# Designing a minibinder against a VapC ribonuclease

The target is a VapC toxin family PIN domain ribonuclease from an Acidobacteriota bacterium.

Target sequence: MIVYLDSSSLLKLYLADEAGGDEVRQVLAMADTAATSSVAYTEARSTFARRRRERKLSHELFRIIRSEFDADWPHYFAVEPTAGLFNEAGELAEKYRLRALDAIHLASFVAVARAIGSPEVEFSSFDSRLNRAAASALRSIKRVRKLP

Starting binder sequence: SDEEELIEFTAERFKEAAAAEDIEEAFEKLKEEAMEKAEELAEELGGLLIFASSWEKKDGKIILYVMAILNDDVPLYLRLEADEDGNITIEVKR

The two are predicted to dock like this:
Amino acid sequence: MIVYLDSSSLLKLYLADEAGGDEVRQVLAMADTAATSSVAYTEARSTFARRRRERKLSHELFRIIRSEFDADWPHYFAVEPTAGLFNEAGELAEKYRLRALDAIHLASFVAVARAIGSPEVEFSSFDSRLNRAAASALRSIKRVRKLP
Amino acid sequence: SDEEELIEFTAERFKEAAAAEDIEEAFEKLKEEAMEKAEELAEELGGLLIFASSWEKKDGKIILYVMAILNDDVPLYLRLEADEDGNITIEVKR
């Protein structure tokens, strides 16, 4: 079983002052692998830097979190955006009224679900609109279609 | 087949990466090379729909996971393992 983490869930593993970290860790404990999009790397690095600029992280804690994240990053199953994935993300953004990065996360999740089977993947996010879109997208997933 | 070529290419690079002095750098290079190989095997622009990989070191073993979908073929999910003696195990999940 794979759990797909969007940026909101991924960040909770590194930002101790955010609620929800224990929920994400519980889902991870039941999963064989954590997946995300490679764009989440930049999303996370941007968030850590913003928290430092806003003085919500000390210099020392910022450095530790950045170092831990960089050490963890190769072990995340990070979906690389391809031209095909971006096109699907565009379709999902129109259908579900999603922001660009949310649509990329949804498209990445759908692609993983198509590759390993929808019952084998869980979606983890703290964005209610994105969670509703992921549930709807799973119901609409079709494997390679064979016509009679 | 394209799947077999990707598996063979990846397994060869995995053997090298698992034995490297800087294993983290070696697996970053492997990820790049495997993705380039997958793109080469794609017949058209956009023929590579998904590529993902990760690695871990667990219980003295080094494990690489690769997922790819190319050319509307059956999805590939590949697990490679190297033990402490350098023995390589390949598992293809479909």

All structures and outcomes here are computed predictions about the binding interface, not measurements.

## 1. A52W

Problem: Binder A52, on strand 1, rests against target F77 and V79. Would A52W likely compromise the binder's hold?

Solution: Yes, the predicted hold is far weaker, and the mutant cannot be placed on the target with confidence. Tryptophan is probably too bulky for the space that alanine's methyl group occupies.

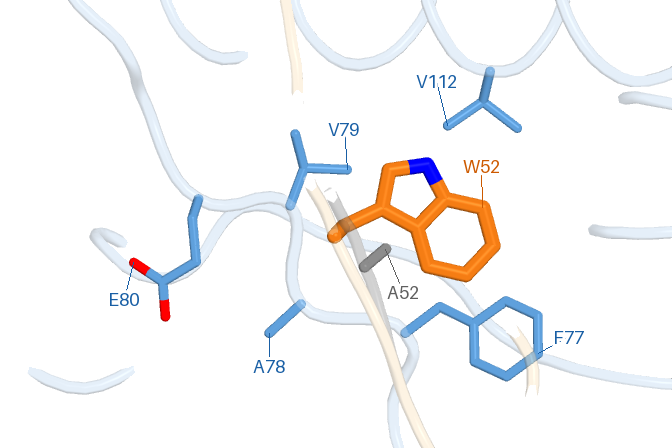
A52W, with the old side chain gray, the new one orange, and target residues including F77 and V79 blue. These views use one predicted model apiece and draw its polar contacts as dashes; the discussion ignores those that don't recur across predictions.

## 2. N71S

Problem: Binder N71, on strand 2, has no stable contact with the target. What is the predicted binding outcome of N71S?

Solution: A large improvement is predicted, and this mutant becomes the parent sequence. S71 makes no stable contact either, but binder I50 now meets target G84, binder M67 meets target V79, and binder D72 gains a backbone hydrogen bond to target R114. The smaller side chain may let its neighbours settle against the target.

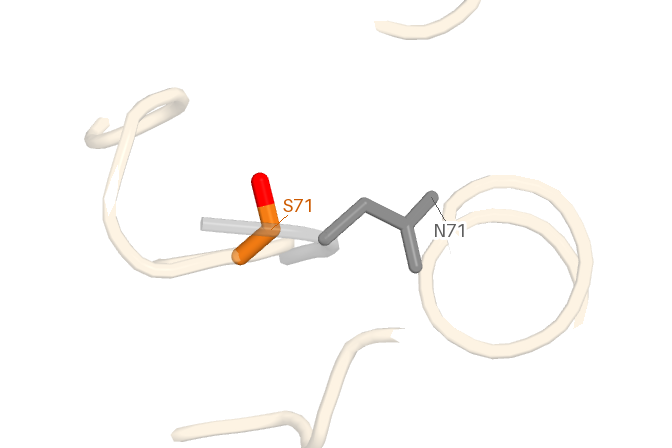
N71S, with the old binder laid onto the new pose and no target residue near enough to draw.

## 3. K29E

Problem: Binder K29, on helix 2, lacks a lasting target contact. Could K29E boost predicted affinity?

Solution: No, predicted binding falls sharply. E29 finds no partner, while binder K31 loses its salt bridge to target E80, and binder L48 and I50 leave target G84. New contacts form with target P74 and T82, suggesting that the charge reversal shifts the pose indirectly.

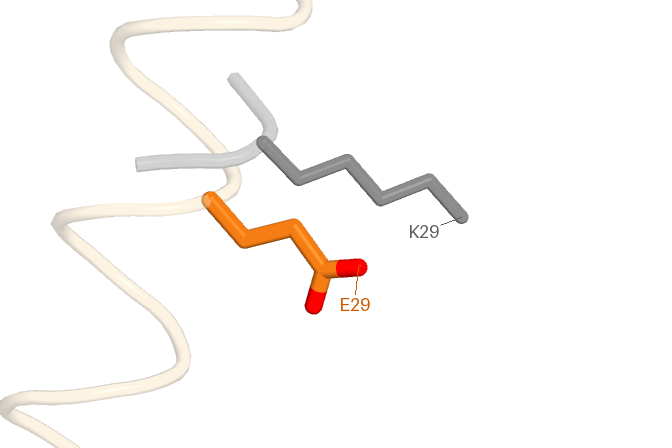
K29E, with no target residue close enough to show.

## 4. M35F

Problem: Binder M35, on helix 2, lies against target E80. Imagine a mutant differing from the parent sequence only by M35F. How would its affinity compare?

Solution: Its predicted affinity is much lower. F35 touches target T82 as well as E80, but binder K31 loses its salt bridge to E80 and binder M67 leaves target V79. The rigid ring may disturb an arrangement that flexible methionine allows.

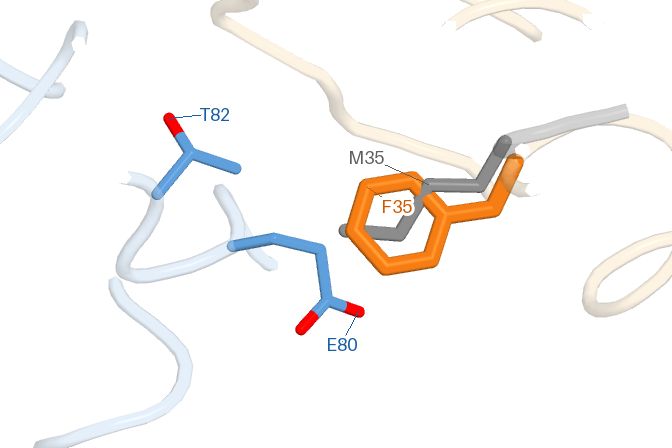
M35F beside target E80 and T82.

## 5. R13K

Problem: Binder R13, on helix 1, has no consistent target contact. Is the R13K mutant predicted to be the better binder?

Solution: No, it is predicted to be far worse. K13 also lacks a partner. Binder L48 and I50 leave target G84, and I50 replaces binder M67 against target V79. The contacts do not explain why so mild a replacement has this effect.

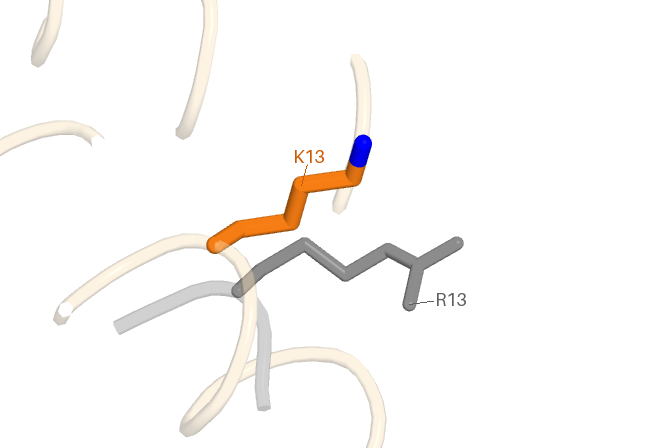
R13K, with no target residue within drawing range.

## 6. A42S

Problem: Binder A42, on helix 2, does not steadily engage the target. Would A42S likely weaken the binder's hold?

Solution: Unlikely; the predicted hold stays about the same, and the parent sequence is kept. S42 gains no target contact, so its hydroxyl appears to matter little.

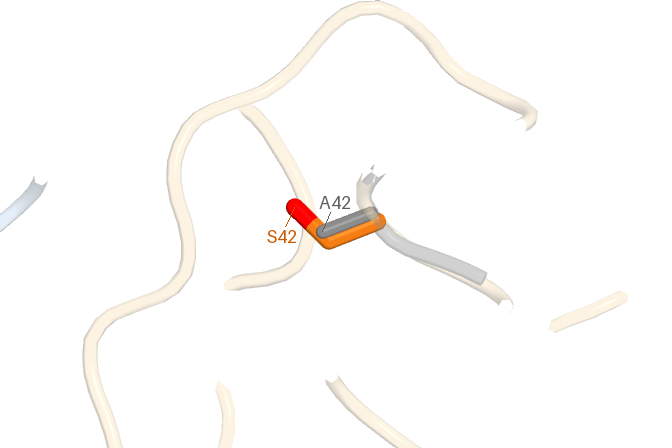
A42S, with no target residue near enough to appear.

## 7. S53R

Problem: Binder S53, on strand 1, only grazes target Y76, F77 and A78. What does S53R do to predicted binding?

Solution: A reduction is predicted. Despite its length and charge, R53 merely brushes the same residues, and the contacts leave the decline unexplained.

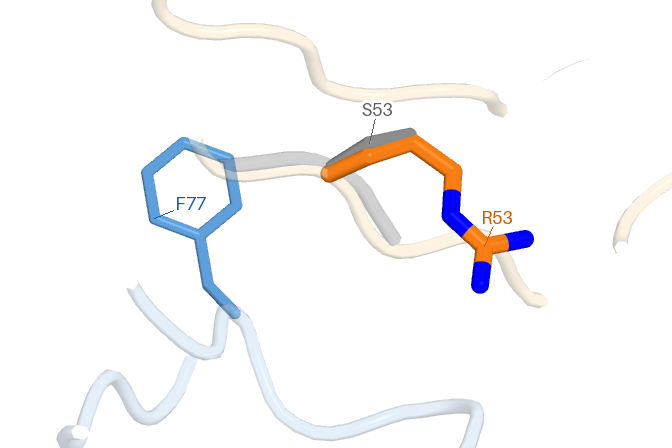
S53R beside target F77.

## 8. I50R

Problem: Binder I50, on strand 1, sits against target G84, L85 and A111. Could I50R strengthen predicted binding?

Solution: No, binding is expected to stay level, and isoleucine is retained. R50 keeps the same partners but brings its positive charge near target R114. Arginine's hydrocarbon stem may stand in for isoleucine well enough to offset any repulsion.

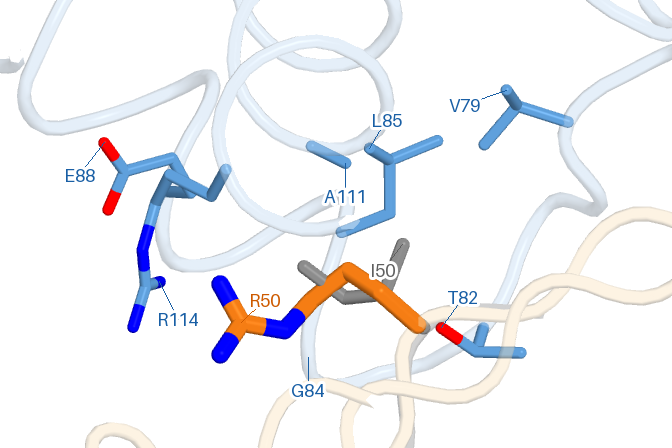
I50R among target residues including G84, L85, A111 and R114.

## 9. L76Y

Problem: Binder L76, on strand 3, makes only glancing contact with target A115. Picture the parent sequence with L76Y alone. How would its affinity compare?

Solution: The modelled affinity is far lower. Y76 holds no stable target contact. Binder L48 and I50 shift from target G84 to T82 and V79 respectively, and binder M67 loses target V79. Accommodating the larger ring may alter how the sheet meets the target.

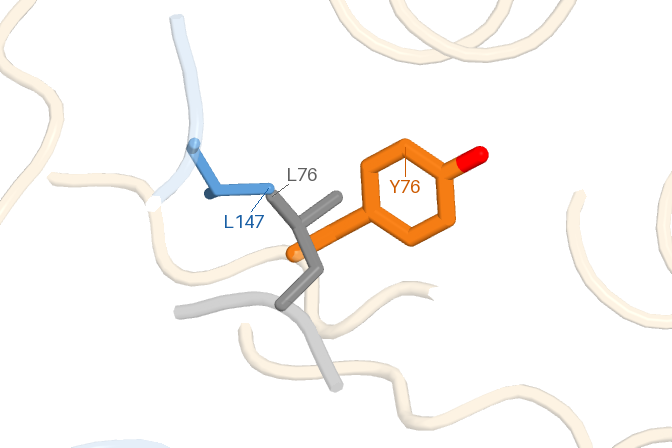
L76Y with target L147.

## 10. L48Q

Problem: Binder L48, in the loop before strand 1, touches target G84. Is L48Q predicted to bind better?

Solution: No, it is predicted to be comparable and is not carried forward. Q48 still touches target G84, suggesting that this contact does not require a hydrophobic side chain.

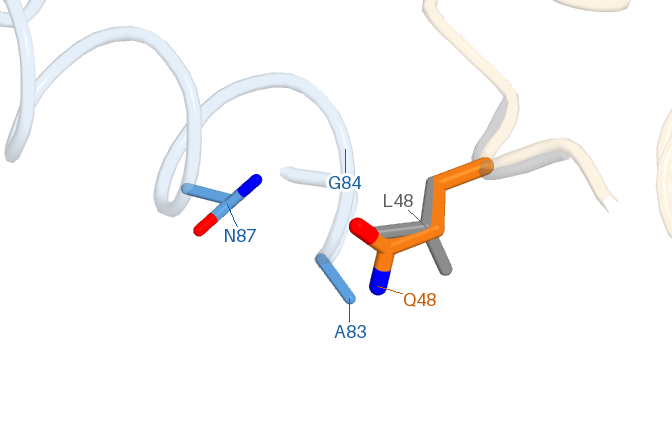
L48Q near target A83, G84 and N87.

## 11. E56K

Problem: Binder E56, on strand 1, just brushes target D32 and H75. Would E56K likely compromise the binder's hold?

Solution: Unlikely; the predicted hold tightens, and E56K joins N71S in the parent sequence. K56 hydrogen-bonds to the backbone of target D32. Binder Y65 also bonds to D32 and settles against it and target T33, although some packing on target F77, A111 and V112 is lost. Replacing a negative charge with a positive one probably eases the approach to the aspartate.

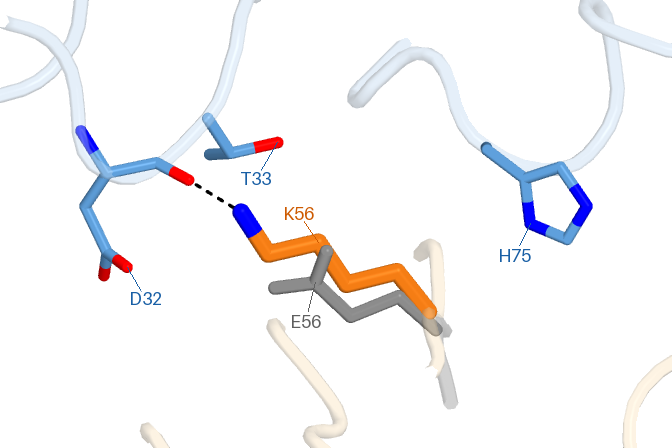
E56K with target D32, T33 and H75.

## 12. L49Q

Problem: Binder L49, in the loop before strand 1, makes a backbone hydrogen bond to target T82. What is the expected binding outcome of L49Q?

Solution: A large reduction is expected. Q49 keeps that bond, but binder L48 and I50 leave target G84, and binder Y65 loses its hydrogen bond to target D32. New packing elsewhere does not compensate. Leucine may help position the loop in a way that polar glutamine cannot.

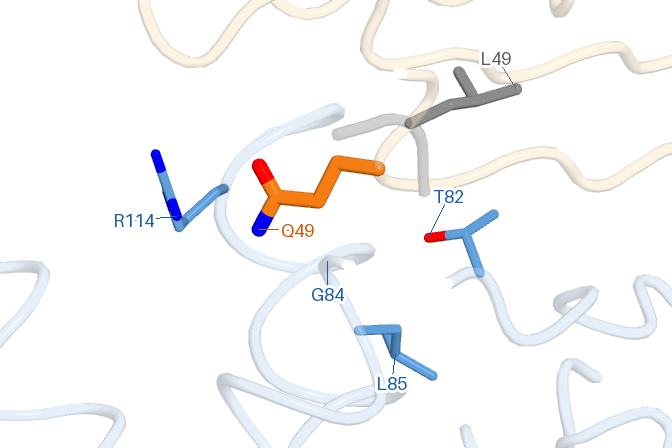
L49Q with target T82, G84, L85 and R114.

## 13. K31N

Problem: Binder K31, on helix 2, forms a salt bridge with target E80. Could K31N boost predicted affinity?

Solution: No, binding is predicted to be far weaker. N31 has no lasting target contact, the binder loop rearranges around target G84, and binder S54 leaves target H75. Short, neutral asparagine cannot form the salt bridge, which probably anchors the helix.

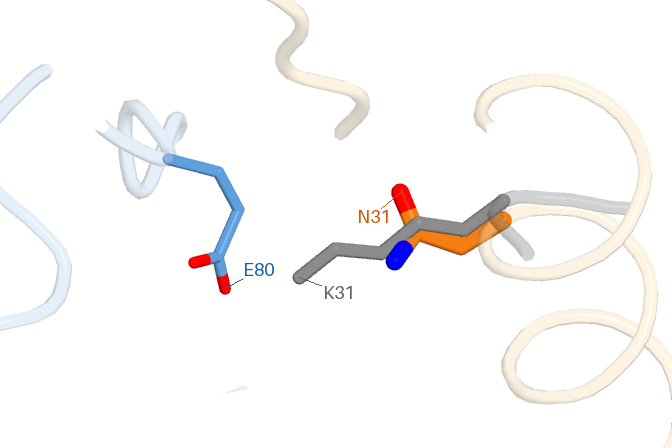
K31N beside target E80.

## 14. S54L

Problem: Binder S54, on strand 1, nestles against target H75 and F77. Imagine changing the parent sequence only by S54L. How would affinity compare?

Solution: It is predicted to be much lower. L54 touches the same residues, but binder W55 loses both its packing and its backbone hydrogen bond with target H75, and binder Y65 loses its bond to target D32. Leucine's bulk may prop this end of the strand away.

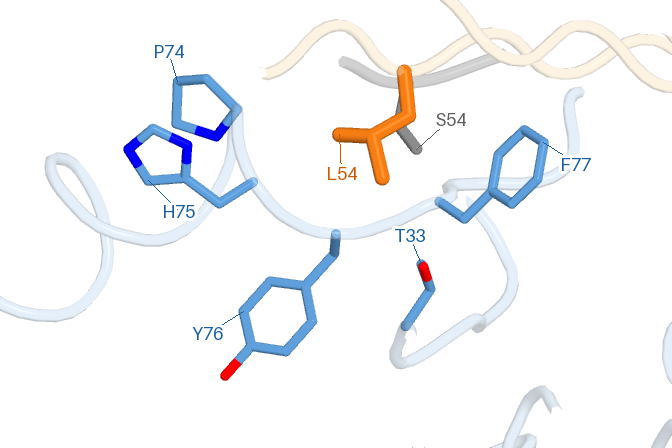
S54L among target residues including H75, Y76 and F77.

## 15. D72Y

Problem: Binder D72, in a loop, has a backbone hydrogen bond to target R114. Is the D72Y mutant predicted to be the better binder?

Solution: No, it is predicted to be comparable, so aspartate stays. Y72 keeps the bond and leans on target R114, while binder I69 shifts from R114 to target A111 and binder M67 regains target V112. The added packing may simply balance the loss of a negative charge near arginine.

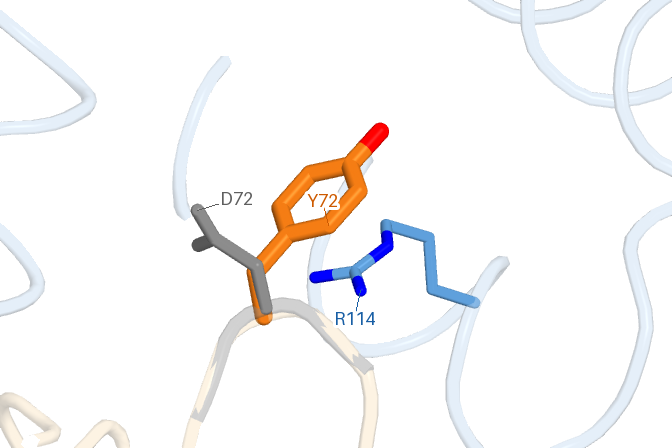
D72Y beside target R114.

## 16. A52I

Problem: In the parent sequence, binder A52 on strand 1 still contacts target F77 and V79. Would A52I likely loosen the binder's hold?

Solution: Yes, the predicted hold is far weaker, and no reliable pose emerges. As with tryptophan, the likely cause is crowding, even though isoleucine is hydrophobic like target F77 and V79.

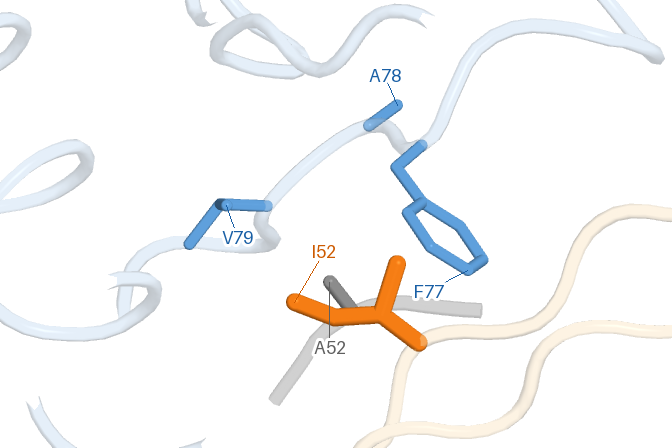
A52I with target F77, A78 and V79.

## What this target wants from a binder

The best design carries N71S/E56K. It has a confidently modelled interface and is predicted to bind far better than the start.

Final binder sequence: SDEEELIEFTAERFKEAAAAEDIEEAFEKLKEEAMEKAEELAEELGGLLIFASSWKKKDGKIILYVMAILSDDVPLYLRLEADEDGNITIEVKR

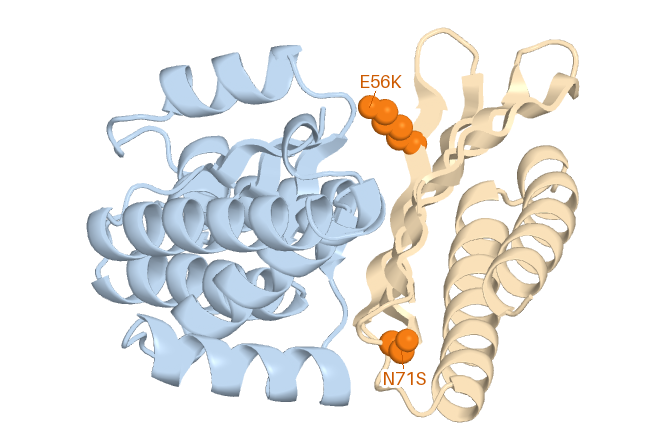
The final complex, with the target pale blue, the binder pale orange, and side chains that differ from the start as orange spheres.

The predictions favor a binder strand lying close along target H75 to E80, secured by backbone hydrogen bonds at binder F51 and W55. Side chains facing target F77 from this strand do best when small: alanine at 52 and serine at 54. On neighbouring strands, binder M67 and Y77 supply larger side chains for the hydrophobic surface around target V79, A111, A115 and I116, though neither is tested by replacement.

They also favor lysines near the target's acidic residues: binder K31 for target E80, and binder K56 for target D32, which binder Y65 and R79 also engage. Binder positions 48, 50 and 72 are more forgiving, accepting glutamine, arginine and tyrosine respectively without predicted gain.

Supporting positions matter too. The models prefer serine at binder 71, methionine at 35 and leucine at 49 and 76, and they disfavor R13K, K29E and S53R despite little direct contact. Above all, they argue against bulk at binder 52 or 54, and against changes that break the salt bridge to target E80 or draw binder L48 and I50 away from target G84.